# Mutating a minibinder against PqqD

The target was the bacterial pyrroloquinoline quinone biosynthesis peptide chaperone PqqD.

Target sequence: MPSIGEIRSPGASTDRMMSDLHLPRLGRGVRLKYDPVRQTQMLLRPEGALALNSSATVVLELCDGKRTVQEIIAELEAKYESTDIADDIRDLLASLAELGVVVYADR

Starting minibinder sequence: QSPKLPFRRLLFLFLLQQYLQKKNIEALESLFKRFIRASGKEGASEEEVAEEVIENARRFFPLSDEQIELIREAIKKVYESQ

A model of the two together, with the target as the first chain:
């Protein structure tokens, strides 16, 4: 009876954009491109461009549809020897999902 | 223009800028609760936290008077909820 995923049932909402088990990827028509004139990473989307700083860029480079949110958090906590960045990473992904920049793949 | 900031600080600044542009007071409040805890500023006054956030942000992007007021309002809400 230890059915791991099902026992930990997600919250009440069918709209589960913040689950740590989701597999974020860039949304359709969204690309990262370095702008050498501005010396910044730009997030290009049909609605326009968004300038990124290096932290947002690093997070989005891990959004490959193959890493869960939990794995992204763990990787960054280890890389930067930081604890307590998990909620900031979750909030970043939620903000970008609201804009359609990030979407989730199930697999 | 400070390329050597810790990853946590850069993440905070990006979220701050996004939430100010959206005028999302609830997200700002949540962000500032985490900032205070992560920075060890639980003993700082409301005014000390507000000035620190404003000064740090000004090094990286301009703040309008409206955005400064949003920062102050969100920090006030943090202190009222404690």
């Amino acid at each position: 009876m230890p059915s791991i995923g099902e026992i930990r049932s997600p919250g009440a909402s069918t709209d589960r954009m913040m689950s740590d088990l989701h597999l974020p990827r860039l949304g359709r028509g969204v690309r990262l491109k370095y702008d050498p004139v501005r010396q910044t990473q730009m997030l290009l989307r049909p609605e326009g461009a968004l300038a990124l700083n290096s932290s947002a860029t690093v997070v989005l480079e891990l959004c490959d549809g193959k890493r869960t949110v939990q794995e992204i958090i763990a990787e960054l906590e280890a890389k930067y020897e930081s604890t307590d960045i998990a909620d900031d990473i979750r909030d970043l992904l939620a903000s970008l999902a609201e804009l359609g920049v990030v979407v989730y793949a199930d697999r | 223009q400070s390329p050597k900031l810790p990853f946590r600080r850069l993440l905070f600044l990006f979220l701050l800028q996004q939430y100010l542009q959206k005028k999302n007071i609830e997200a700002l409040e949540s962000l500032f609760k985490r900032f205070i805890r992560a920075s060890g500023k639980e003993g700082a006054s409301e005014e000390e936290v507000a000035e620190e956030v404003i000064e740090n942000a000004r090094r990286f992007f301009p703040l309008s008077d409206e955005q400064i007021e949003l920062i102050r309002e969100a920090i006030k809400k943090v202190y009222e909820s404690q």

All structures and binding outcomes described here were computed, and none was measured in the laboratory.

## L15->F

With L15->F, the binder was predicted to grip the target far worse than the starting design did. In the binder's first helix, L15 had packed against D88, D91 and L92 on a target helix. With phenylalanine there, no reliable bound arrangement emerged. Both side chains are hydrophobic, but a rigid aromatic ring probably could not fit the space that suited leucine. The starting design remained the current lead.

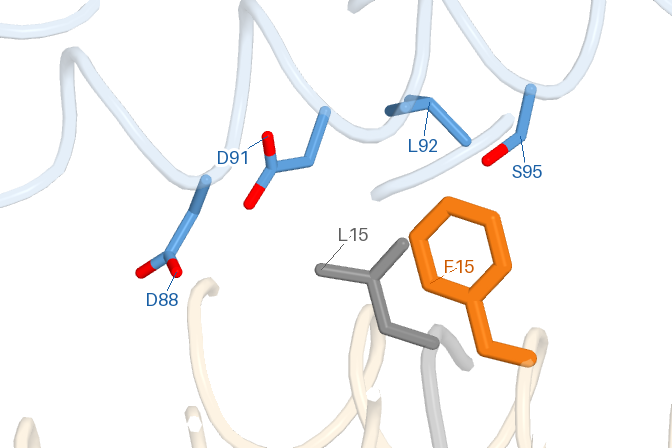
L15->F beside target D88, D91, L92 and S95, with the old side chain in gray, the new one in orange and target residues in blue. Throughout, dashed lines are the polar contacts of just the one model drawn; the text goes by what most predictions agree on, which may be fewer bonds.

## I25->E

For I25->E, the computed call was no real difference. Position 25, in the binder's second helix, made no lasting contact with the target as either isoleucine or glutamate. Even a switch from hydrophobic to charged can matter little at a position outside the interface. The mutation was not kept.

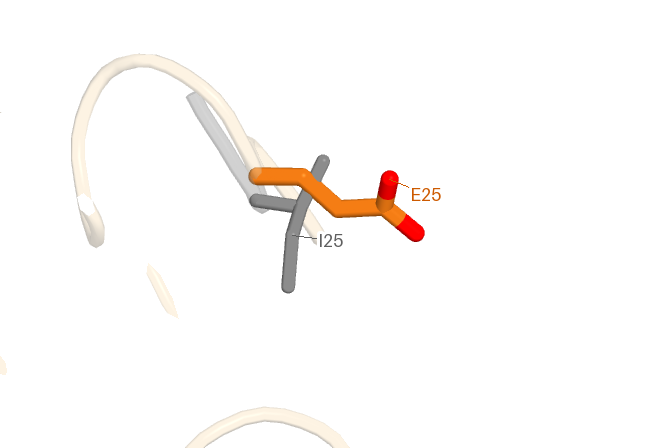
I25->E, with no target residue near enough to be drawn.

## F60->E

The predicted outcome of F60->E for engagement of the target was an improvement. Neither phenylalanine nor glutamate at this position in the binder's third helix touched the target consistently, so direct contacts did not explain the gain. An indirect effect on the binder's fold or overall charge was possible, but unproven. This candidate became the current lead, and E60 was carried forward.

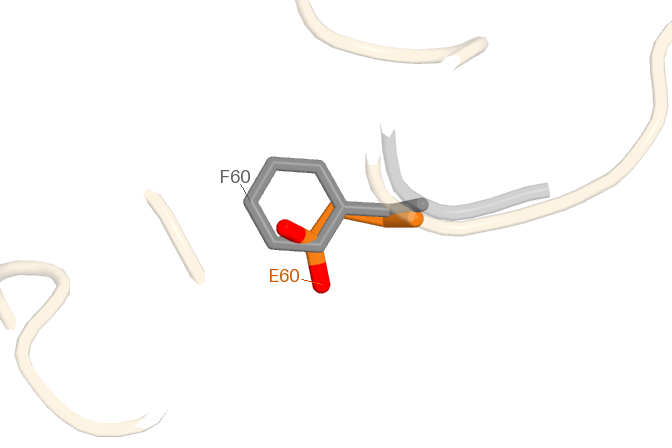
F60->E, with no target residue within drawing range.

## L11->F

In the model, L11->F appeared to leave the binder far worse at binding the target. L11, in the first helix, had packed against target D88 and L92 while its backbone formed a hydrogen bond to target S55. The phenylalanine candidate could not be placed on the target with confidence. Since leucine lay between two target helices, a larger ring may have kept the binder from seating against them. The current lead retained L11.

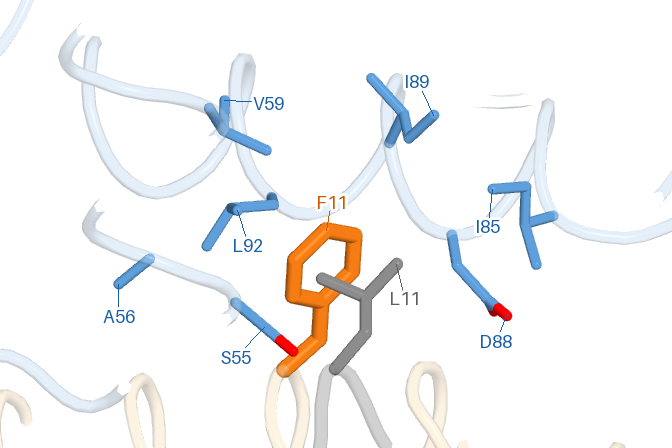
L11->F among target S55, A56, V59, I85, D88, I89 and L92.

## R34->K

The R34->K mutant showed greatly diminished binding in the prediction. From the binder's second helix, R34 had packed against target D87 and formed salt bridges with D88 and D91. Lysine kept only the bridge to D91. Nearby, the backbone hydrogen bonding to target S55 moved from binder L10 and L11 to F7, and binder R8 lost its hydrogen bond to target S82.

Positive charge alone was evidently not enough. Arginine ends in a broad guanidinium group that can engage neighboring carboxylates together, which lysine's compact amino group probably could not match here. R34 stayed.

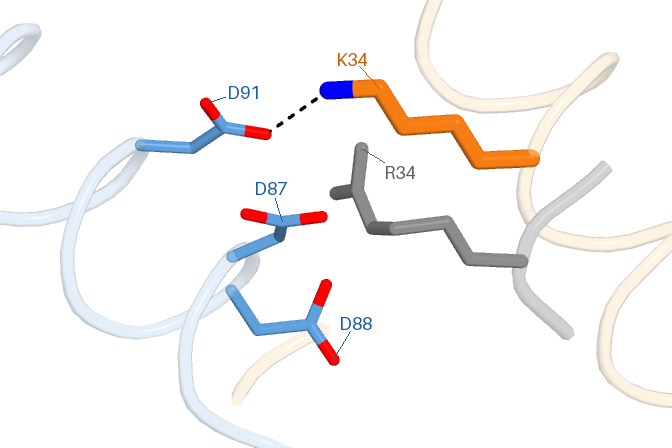
R34->K facing target D87, D88 and D91.

## Q18->A

The predicted effect of Q18->A was weaker binding. Q18, in the first helix, had only grazed target L50, S95 and L99. Alanine packed against L50 and L99, but the binder as a whole shifted. Its F7 traded target V58 for V59, its R8 gained a salt bridge to D88 while losing the hydrogen bond to S82, and its L10 lost the backbone bond to S55. Closer packing at one position may thus have come at the cost of a poorer fit overall. The mutation was discarded.

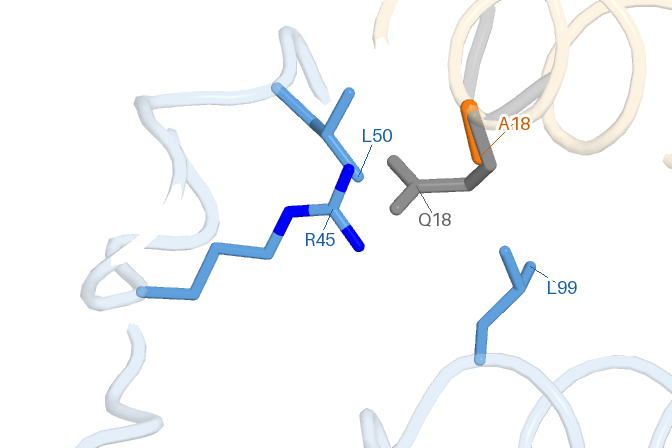
Q18->A near target R45, L50 and L99, with the old binder superimposed on the new pose.

## Q18->V

With Q18->V, the modelled grip on the target was worse than that of the current lead. Of glutamine's light contacts, valine retained only the one with target S95. Binder L11 stopped packing against target L92, and F7 again took over the backbone bonding to S55 from L10 and L11. Alanine and valine are both shorter and less polar than glutamine, suggesting that this position benefited from length, a polar tip or both. Q18 was retained.

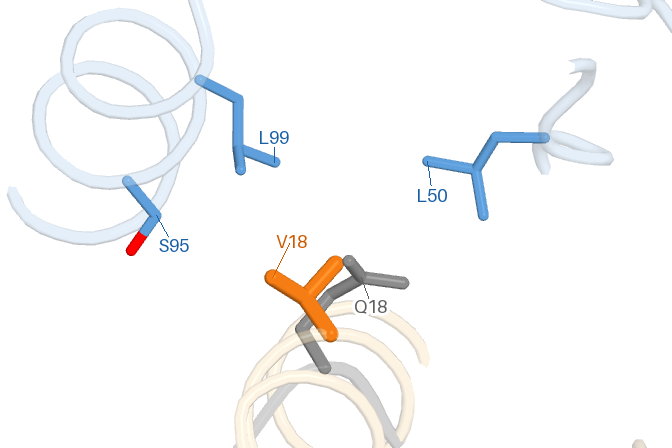
Q18->V near target L50, S95 and L99.

## R8->L

For R8->L, the predicted call was worse binding. In the current lead, R8 reached from the first helix to a target loop, forming a hydrogen bond with S82 and a salt bridge with D84 while also packing against I85. Leucine preserved only the packing. Binder F7 also lost contact with target I85, although F14 gained contact with L96. The polar, acidic loop probably favored arginine because it offers a charged, hydrogen-bonding tip as well as a nonpolar stem. The current lead was unchanged.

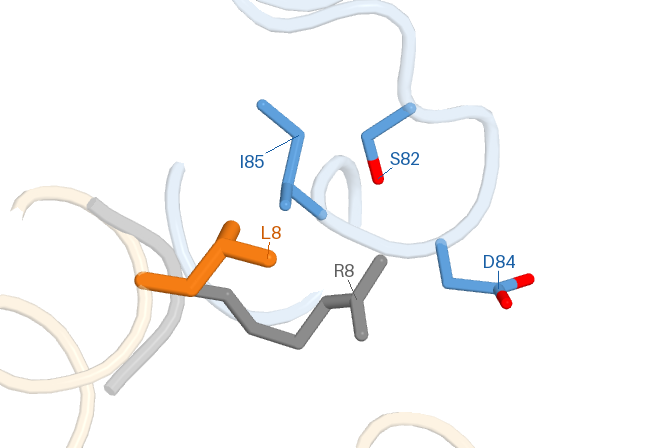
R8->L beside target S82, D84 and I85.

## L15->Y

The computed outcome of L15->Y for target engagement was a large loss. In place of leucine's packing against target D88, D91 and L92, tyrosine gave no dependable model of the complex. Its hydroxyl could in principle have bonded to an aspartate, yet it fared as phenylalanine had. The shared ring was therefore the likely problem, and the candidate was dropped.

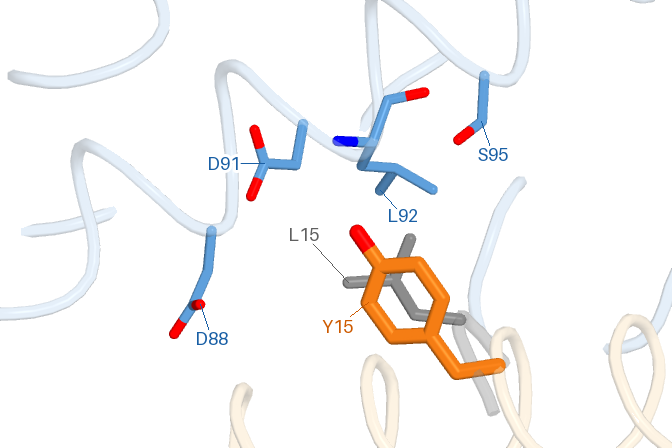
L15->Y beside target D88, D91, L92 and S95.

## R34->E

In the model, R34->E left the binder far less able to bind. Arginine had paired with target D88 and D91, whereas the glutamate candidate found no convincing position on the target. Reversing the charge removed the means of forming those salt bridges and probably added repulsion from the cluster of aspartates. The current lead kept its arginine.

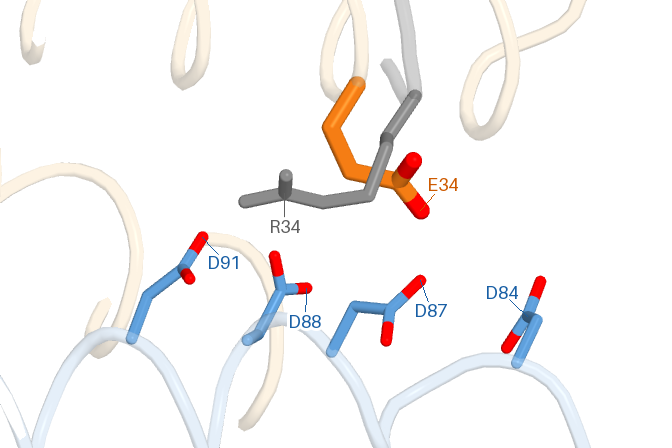
R34->E facing target D84, D87, D88 and D91.

## Q18->R

The Q18->R mutant had roughly preserved predicted binding. Arginine brushed target L50, S95 and L99 much as glutamine had, and its charge gained no salt bridge. Set beside the alanine and valine candidates, this supported the idea that a long, polar side chain suited the position, without any need for charge. As it offered no advantage, the mutation was not adopted.

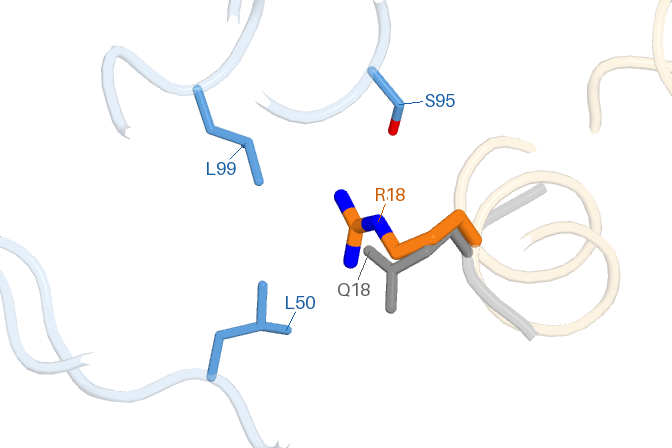
Q18->R near target L50, S95 and L99.

## L15->M

The expected effect of L15->M was to weaken binding. Methionine packed against the same target residues as leucine: D88, D91 and L92. Elsewhere, binder F7 and F14 gained packing against target I89 and L50, respectively, while R8 lost its bond to S82 and the backbone bonding to S55 passed to F7.

The penalty was smaller than with either aromatic residue. A flexible chain could presumably adapt where a ring could not, but leucine's compact, branched shape still seemed the best match. L15 stayed.

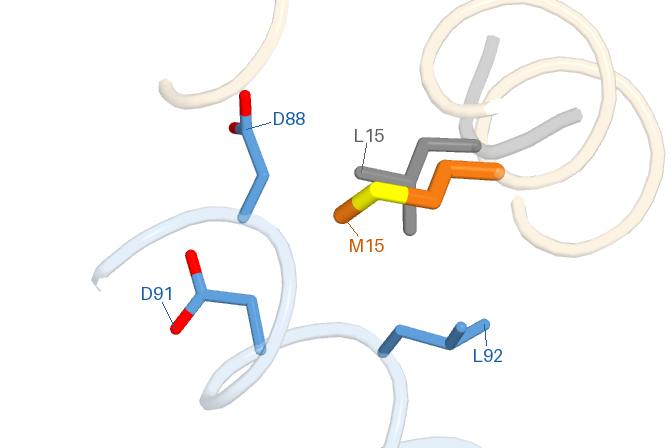
L15->M against target D88, D91 and L92.

## R34->Y

With R34->Y, the binder was predicted to hold the target much more poorly. Arginine's contacts with target D87, D88 and D91 gave way to a candidate with no trustworthy bound structure. Tyrosine is large and can donate a hydrogen bond, but it has no positive charge, and so was probably a poor partner for this acidic surface. It was not carried forward.

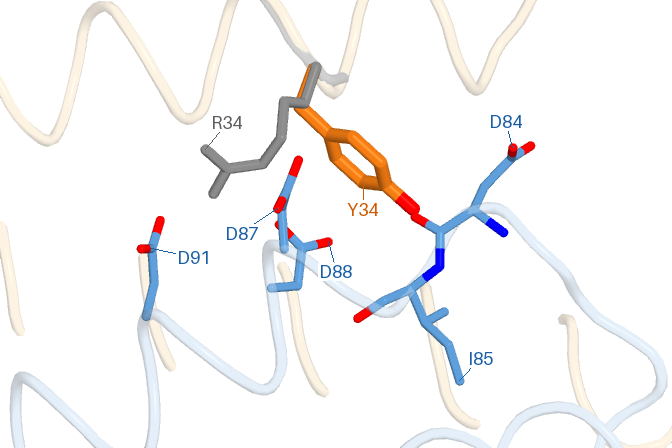
R34->Y near target D84, I85, D87, D88 and D91, with the variant superimposed on the earlier design's pose.

## F14->S

For F14->S, the modelled call was worse binding. F14, in the first helix, had packed against target L52, N53, A56 and L92. Serine instead formed hydrogen bonds with target N53 and S55, and binder R8 lost its bond to S82. The new bonds apparently did not make up for the lost nonpolar burial. Polar groups can already bond to water before binding, so pairing them may gain less than covering a hydrophobic patch. F14 was retained.

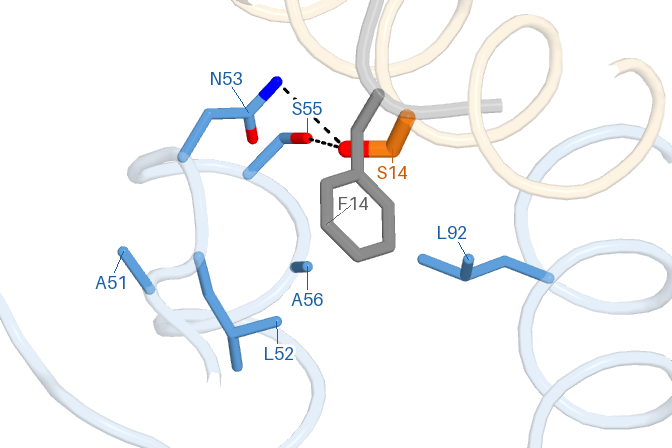
F14->S among target A51, L52, N53, S55, A56 and L92.

## R34->N

The predicted outcome of R34->N was a large loss of target engagement. Asparagine still packed against target D87 and formed a hydrogen bond with D91, but arginine's salt bridges were gone, as was the bond from binder R8 to target S82. Every replacement tried at position 34 had now fared far worse, which suggested that arginine's charge, reach and broad tip were needed together. The current lead stood.

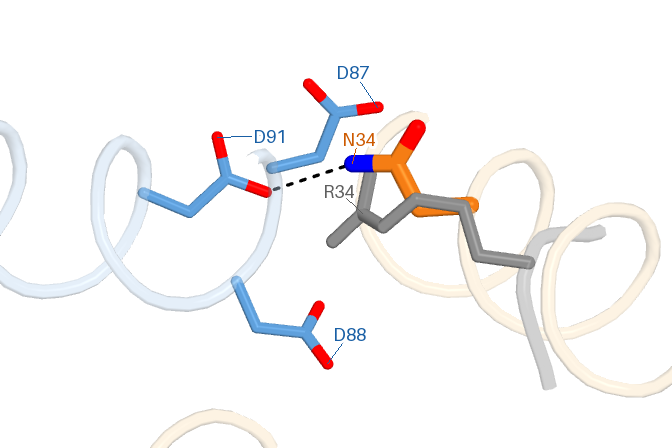
R34->N facing target D87, D88 and D91.

## R59->K

In the model, R59->K left the binder neither better nor worse at binding. Neither residue at this third-helix position made steady contact with the target, and although binder R8 lost its bond to target S82, the outcome hardly moved. The substitution that had been so costly at position 34 was tolerated here, presumably because this arginine had no target partner to lose. It was not kept.

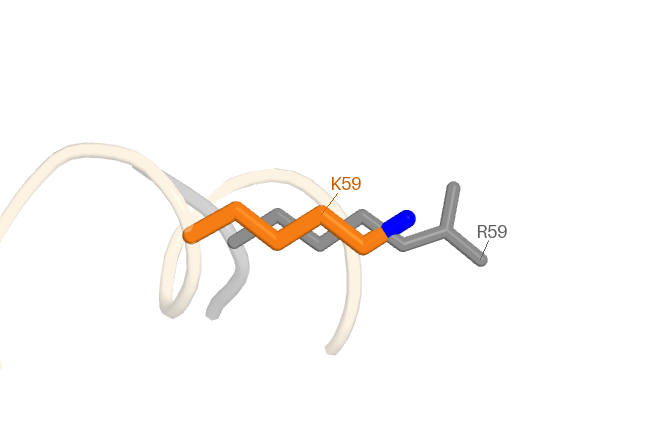
R59->K, with no target residue close enough to appear.

## Y19->K

The Y19->K mutant showed enhanced predicted binding. Y19, in the first helix, had made only glancing contact with target D91, whereas lysine formed a salt bridge with it. The likely benefit was an additional positive charge at the target's acidic patch, with binder R34 left in place.

Binder R8 lost its bond to target S82, and the backbone bonding to S55 moved from L10 and L11 to F7. These same changes had accompanied several poorer candidates, so they were not in themselves a dependable sign of weaker predicted binding. This candidate, carrying both K19 and E60, became the current lead.

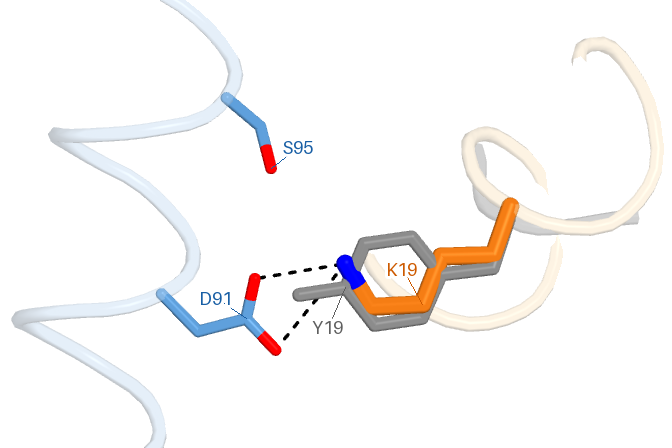
Y19->K beside target D91 and S95.

## L10->K

The computed effect of L10->K was binding neither stronger nor weaker than that of the current lead. L10, in the first helix, had bonded to target N53 through its backbone. Lysine kept that bond and added a hydrogen bond to target S54. A backbone contact can survive a change of side chain, which probably explained the tolerance, but the extra bond brought no evident gain. The mutation was not adopted.

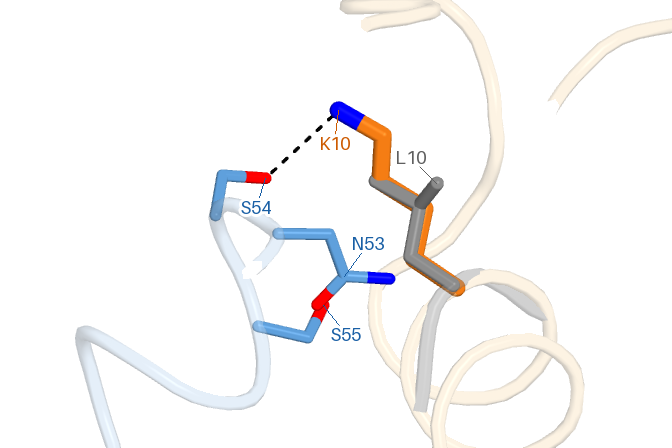
L10->K near target N53, S54 and S55.

## The final design

The best design carried Y19->K/F60->E. It was predicted to bind far better than the starting design, and its interface was modelled with confidence.

Final sequence: QSPKLPFRRLLFLFLLQQKLQKKNIEALESLFKRFIRASGKEGASEEEVAEEVIENARREFPLSDEQIELIREAIKKVYESQ

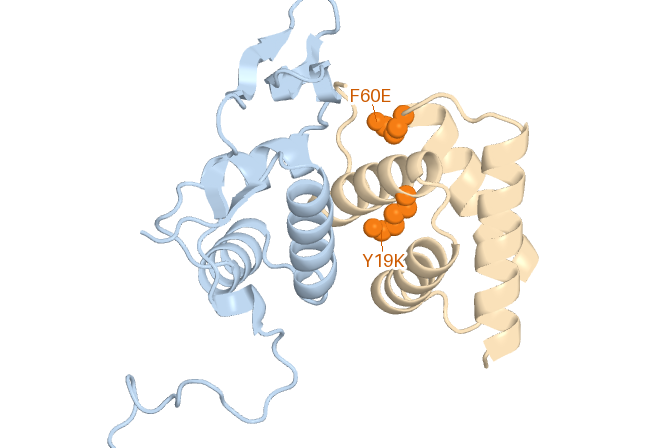
The final complex, with the target in pale blue, the binder in pale orange and the side chains changed by Y19->K/F60->E as orange spheres.

## What the predictions favored against PqqD

The predictions favored a binder helix with closely fitted hydrophobic side chains. Binder L11 packed against target D88, I89 and L92, and L15 against D88, D91 and L92. Leucine was preferred to every alternative tried at these positions, and aromatic rings were especially costly. Binder F14, by contrast, suited the patch around target L52, A56 and L92 better than a small polar residue did. Binder F7 packed against target S55, V58, Y80 and I85, but was never mutated, so its requirements remained untested.

Beside this core, the predictions favored positive charge facing the target's aspartates: specifically arginine at binder position 34 for D88 and D91, and lysine at 19 for D91. Arginine also outperformed leucine at binder position 8, although only its packing against target I85 persisted in the final model. Binder position 18 did best with a long, polar side chain, position 10 accepted leucine or lysine, and glutamate at 60 helped for reasons the contacts did not reveal.

The changes to avoid, on these predictions, were enlarging the core leucines into aromatic residues, trading the packing of F14 for hydrogen bonds, putting small nonpolar residues at position 18, and replacing R34, even with lysine.